# Substitutions in a minibinder against a Marinomonas DUF4872 protein

The target was a DUF4872 domain-containing protein from Marinomonas primoryensis, possibly a single domain of it. Its site was a largely helical surface, with aromatic and aliphatic side chains interspersed with charged ones.

Target sequence: MGSPSQVPPNSIAIFRNMYRDFLKEAYELTKLAPISDAYEQFVEIAELWTDVASLLDRAGKHNDECLVNKASDILVELSSKEYLAMKTLEKIA

Starting minibinder, 63 residues with two helices: MINWDDIIKEEKKALKMLKKLRKMLKKGKDEKKIAKLIVKHAKQQFEIGKKVLKEVEKEIKKK

All structures and effects on binding described here were predicted by computation, and none was measured. Each step modified the incumbent, the best design up to that point, and its substitutions were carried forward only where stated.

## The central contacts and the second helix

Step 1 made Q45E, replacing a glutamine that lay against target F15, R16, Y19 and F42 and hydrogen-bonded to R16. The predicted effect was neutral. Glutamate formed a salt bridge with R16 but left the aromatic residues, so gain and loss may have cancelled.

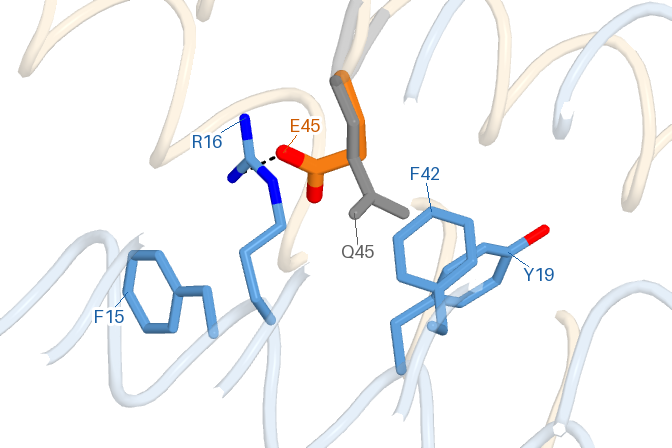
Q45E beside target F15, R16, Y19 and F42, with the old side chain gray, the new one orange and target residues blue. In every panel, a dashed line is a polar contact in that particular model; the description keeps to bonds found in a majority of the models.

Step 2 combined Q45E with E11N, L25A and E31G. Binder E11 had touched target I12, L25 had covered target F22, E25, A26 and L29, and E31 had grazed target T30. The modelled interface deteriorated. E45 kept its aromatic neighbours this time, but A25 scarcely reached the target, making lost leucine packing a plausible cause.

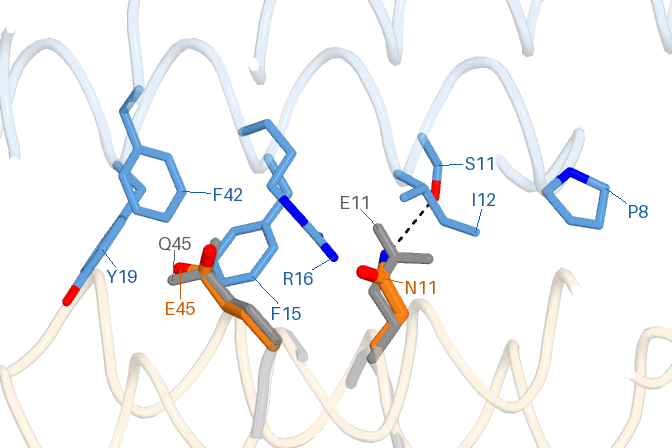
Q45E and E11N with target I12, F15, R16, Y19 and F42.

Step 3 tried V56M, at a valine resting on target L56, S72 and L75. The substitution was expected to reduce affinity. Methionine kept those partners and added target V68 and A71, so the contacts alone did not explain the result.

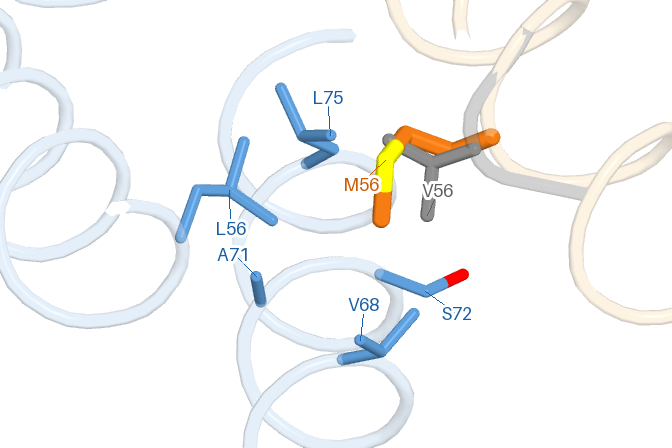
V56M among target L56, V68, A71, S72 and L75.

Step 4 introduced L18K, R22A, E31D and I38P. Binder L18 had contacted target F15, M18, Y19 and F22, and R22 had paired with target E25. E31 lay near target T30, while I38 met target Y19, F22 and L89. The design was predicted to bind much more weakly, and it could not be placed reliably on the target. A charge in the hydrophobic patch and a proline within a helix were both likely liabilities.

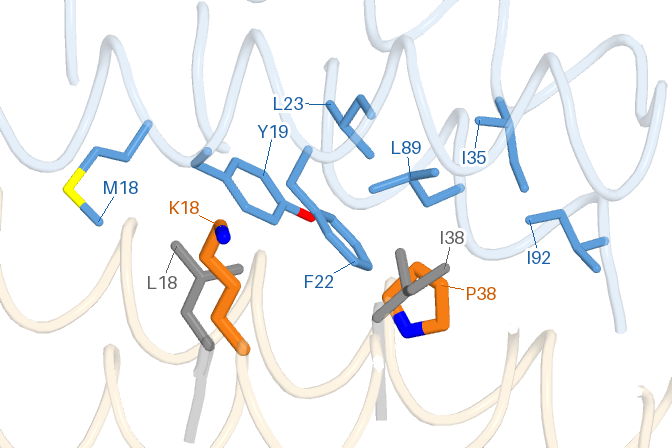
I38P and L18K with target M18, Y19, F22 and L89.

Step 5 paired V39L with F46I. The valine had touched target L89 and E90, and the phenylalanine target E82, Y83 and M86. The predicted effect was negative. L39 retained its partners, but I46 lost target Y83, and binder Q45 loosened its hold on target R16 and F42. Isoleucine may have been too short for this position.

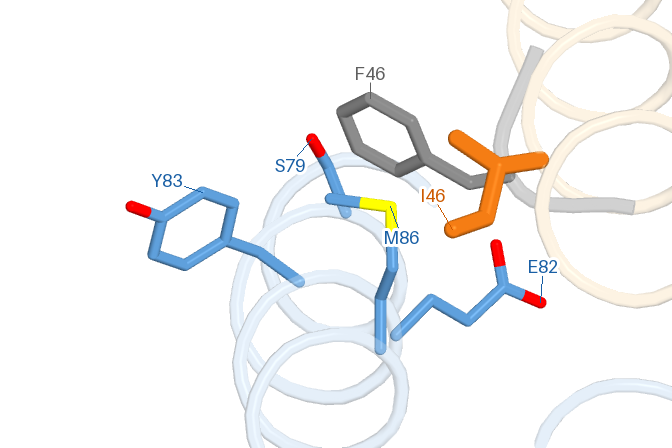
F46I facing target S79, E82, Y83 and M86.

## The first helix and the interface edges

Step 6 made L15V, E31D, I48L and K63A. Binder L15 had leaned on target F15 and M18, K63 had formed a salt bridge with target E65, and the other two made only glancing contacts. Expected affinity stayed about the same. V15 kept both partners. The bridge to E65 and some packing disappeared, perhaps offset by new contacts, including a bridge from binder K26 to target E25.

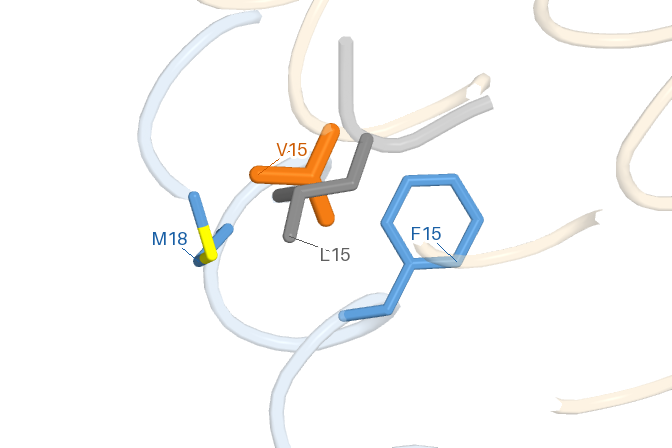
L15V next to target F15 and M18.

In step 7, E11D shortened an acidic side chain lying against target I12. The modelled interface was about as good as before. Aspartate hydrogen-bonded to target S11 instead, apparently an even trade.

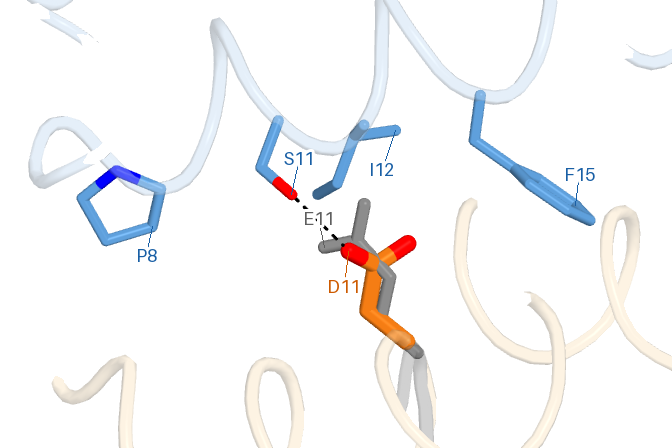
E11D near target P8, S11, I12 and F15.

Step 8 tested E57D, where glutamate had only brushed target S72. Predicted binding hardly changed. Aspartate gained a hydrogen bond to that serine, but such bonds compete with water and may add little.

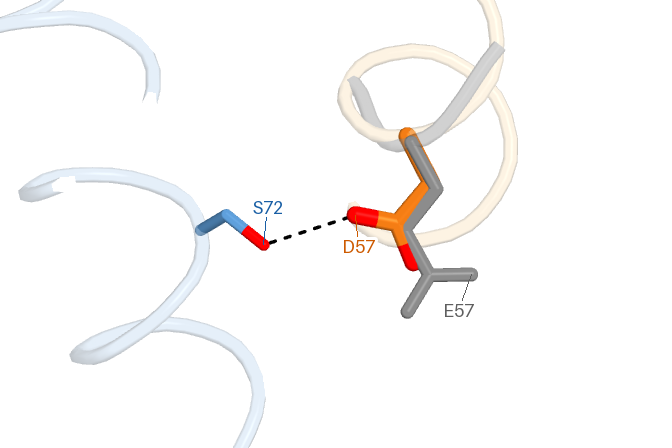
E57D opposite target S72.

Step 9 brought together L15K, L25R, E31D and A35V. The leucines had covered the target stretch from F15 to L29, E31 had skimmed target T30, and A35 had touched target I92. This design was predicted to bind more weakly. The binder shifted: K15 made no lasting contact, R25 held only target L29, and binder W4 left target P9 and L56. Placing charges where two leucines had packed probably contributed.

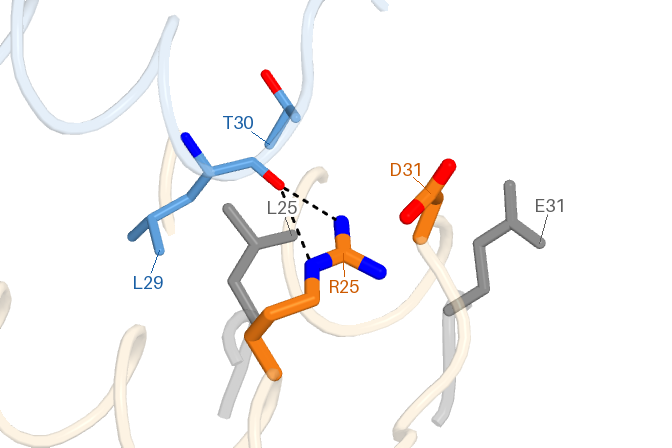
L25R and E31D by target L29 and T30, with the old binder superimposed on the new pose.

## The aromatic patch and the surface around target S79

Step 10 made L18F and K63Q. The leucine had sat among target F15, M18, Y19 and F22, and the lysine had paired with target E65. The modelled interface improved, and this design became the incumbent. F18 kept the same neighbours, while Q63 touched E65 without a salt bridge. A larger ring plausibly filled the aromatic patch better, although neither substitution was tested alone.

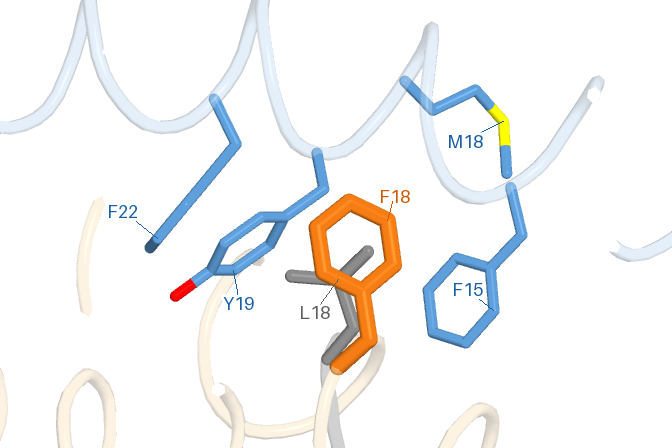
L18F amid target F15, M18, Y19 and F22.

Step 11 introduced E31I, I34L, F46R and V52I. In the incumbent, E31 touched target L29 and T30, and I34 grazed L29. F46 lay on target E82, Y83 and M86, and V52 on target W49 and L75. The set was expected to enhance affinity, and all four were carried forward. R46 preserved the ring's contacts and added hydrogen bonds to target S79, including its backbone. I52 kept its partners, while positions 31 and 34 made little or no contact. Arginine's long stem and polar tip may have suited this mixed surface, but its contribution was not isolated.

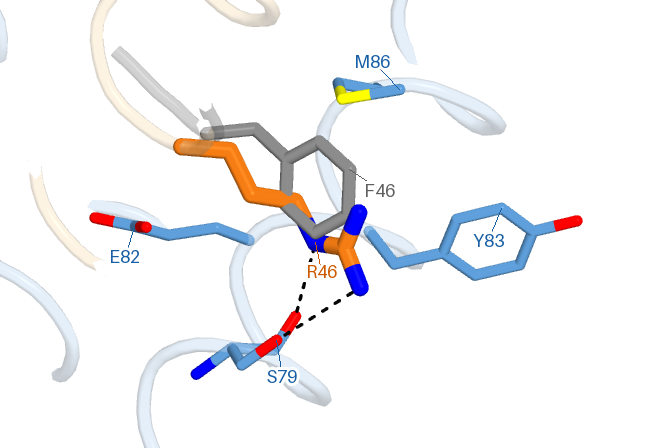
F46R alongside target S79, E82, Y83 and M86.

Step 12 tried I2Y, K43M, Q45F and R46Y. Binder I2 had touched target L56, K43 target M86, and Q45 target R16 and Y19, while R46 had bonded to target S79. The predicted effect was strongly negative. Y46 lost those hydrogen bonds and target M86, and Y2 made only faint contact. M43 kept its partner, and F45 added target F15 and F42. Lost polar bonding or crowding by the new rings could have outweighed the extra packing.

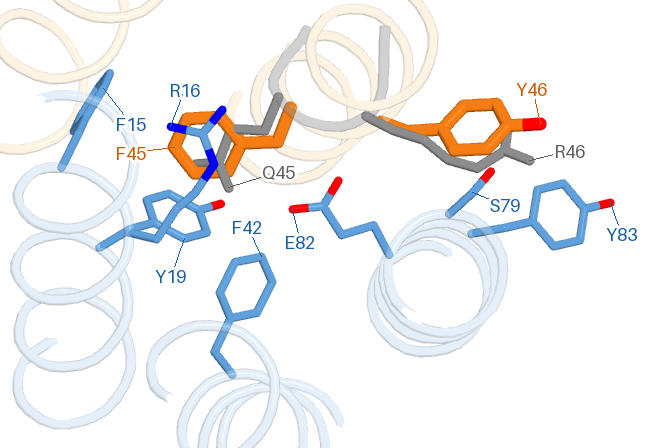
Q45F and R46Y with target F15, R16, Y19, F42, S79, E82 and Y83.

## Around target I12 and F15

Step 13 made I8M, at a residue then lacking any stable target contact. Expected affinity was essentially unchanged. Methionine reached target P8 and I12, but binder R46 slipped off target M86, possibly cancelling the gain.

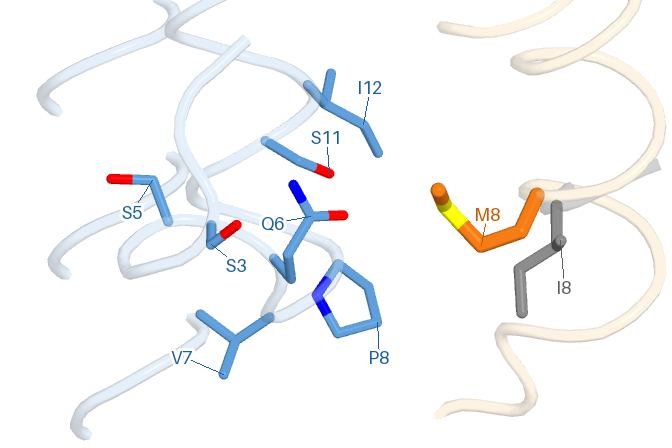
I8M near target Q6, V7, P8 and I12.

In step 14, H41N replaced a histidine lying against target F15 and Y19. The design was predicted to bind more tightly and became the incumbent. Asparagine touched only Y19, while binder Q45 regained target F15 and I52 reached target I12. The smaller side chain may have let its neighbours settle closer.

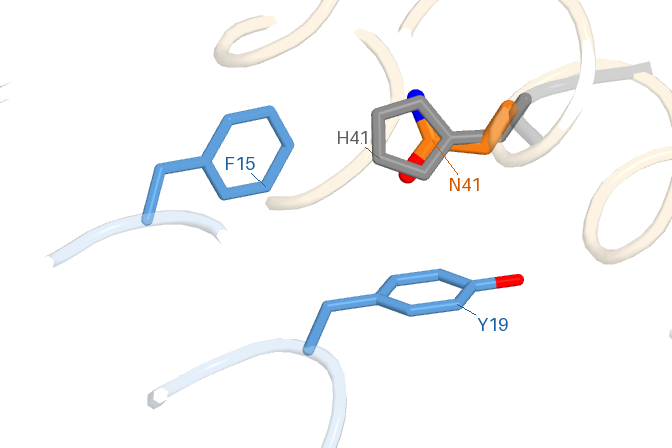
H41N beside target F15 and Y19.

Step 15 paired W4V with I52M. The tryptophan had rested on target P9 and I12, and the isoleucine on target I12, W49 and L75. The modelled interface deteriorated. V4 merely brushed target S5, and M52 kept only L75, so lost hydrophobic packing at either position could have been responsible.

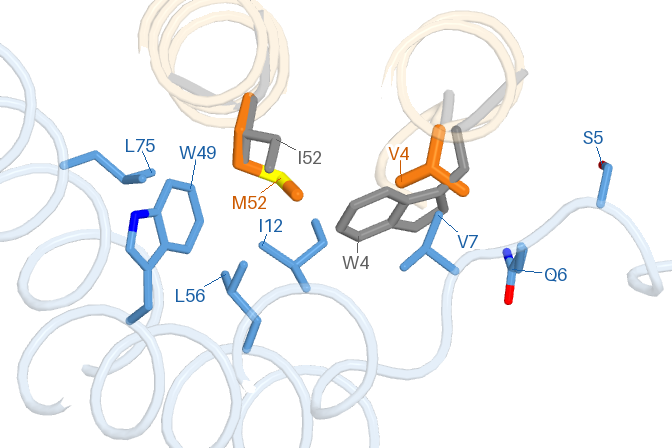
I52M and W4V with target S5, I12, W49 and L75.

Step 16 tested I2L and L15F, whose original residues touched target L56 and F15, respectively. The predicted effect was neutral. L2 kept its contact and the new phenylalanine added target M18, perhaps balanced by binder W4 losing target I12.

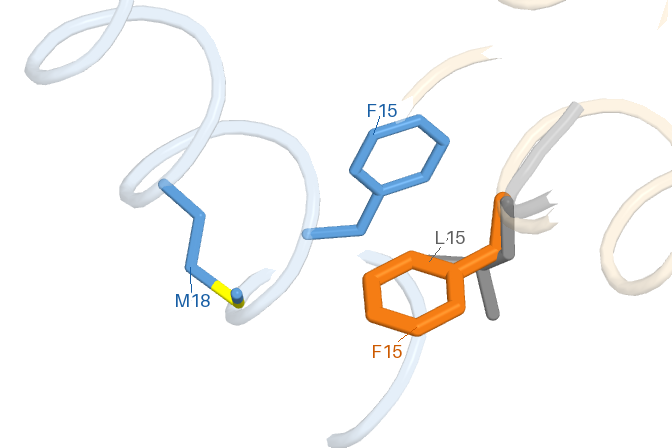
Binder L15F next to target F15 and M18.

## The whole interface

The best design was the incumbent from step 14, carrying L18F, E31I, I34L, H41N, F46R, V52I and K63Q. It was predicted to bind far more tightly than the start, with a confidently modelled interface.

Final sequence: MINWDDIIKEEKKALKMFKKLRKMLKKGKDIKKLAKLIVKNAKQQREIGKKILKEVEKEIKKQ

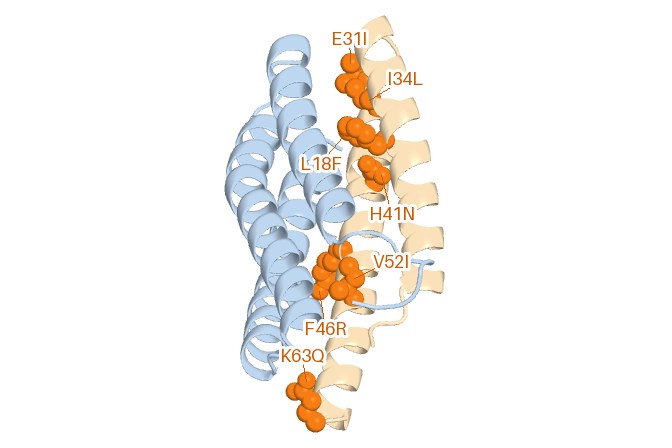
The final complex, with the target pale blue, the binder pale orange and side chains that differ from the start as orange spheres.

The predictions favored hydrophobic cover along target F15 to L29, with phenylalanine at binder position 18, leucine at 25 and isoleucine at 38. Position 15 accepted leucine, valine or phenylalanine. Toward target I12, W49 and L75, they favored a bulky tryptophan at 4 and branched residues at 52 and 56. Polar side chains suited the middle of the second helix: a small asparagine at 41, glutamine or glutamate at 45 beside target R16, and arginine at 46 reaching target S79. Of the retained substitutions, only H41N was tested alone.

The predictions disfavored methionine at binder position 56. They also disfavored combinations that put charges at 15, 18 or 25, shrank 4 or 25, placed proline at 38, or installed new aromatic rings at both 45 and 46. An added contact or hydrogen bond was often not enough to enhance predicted affinity.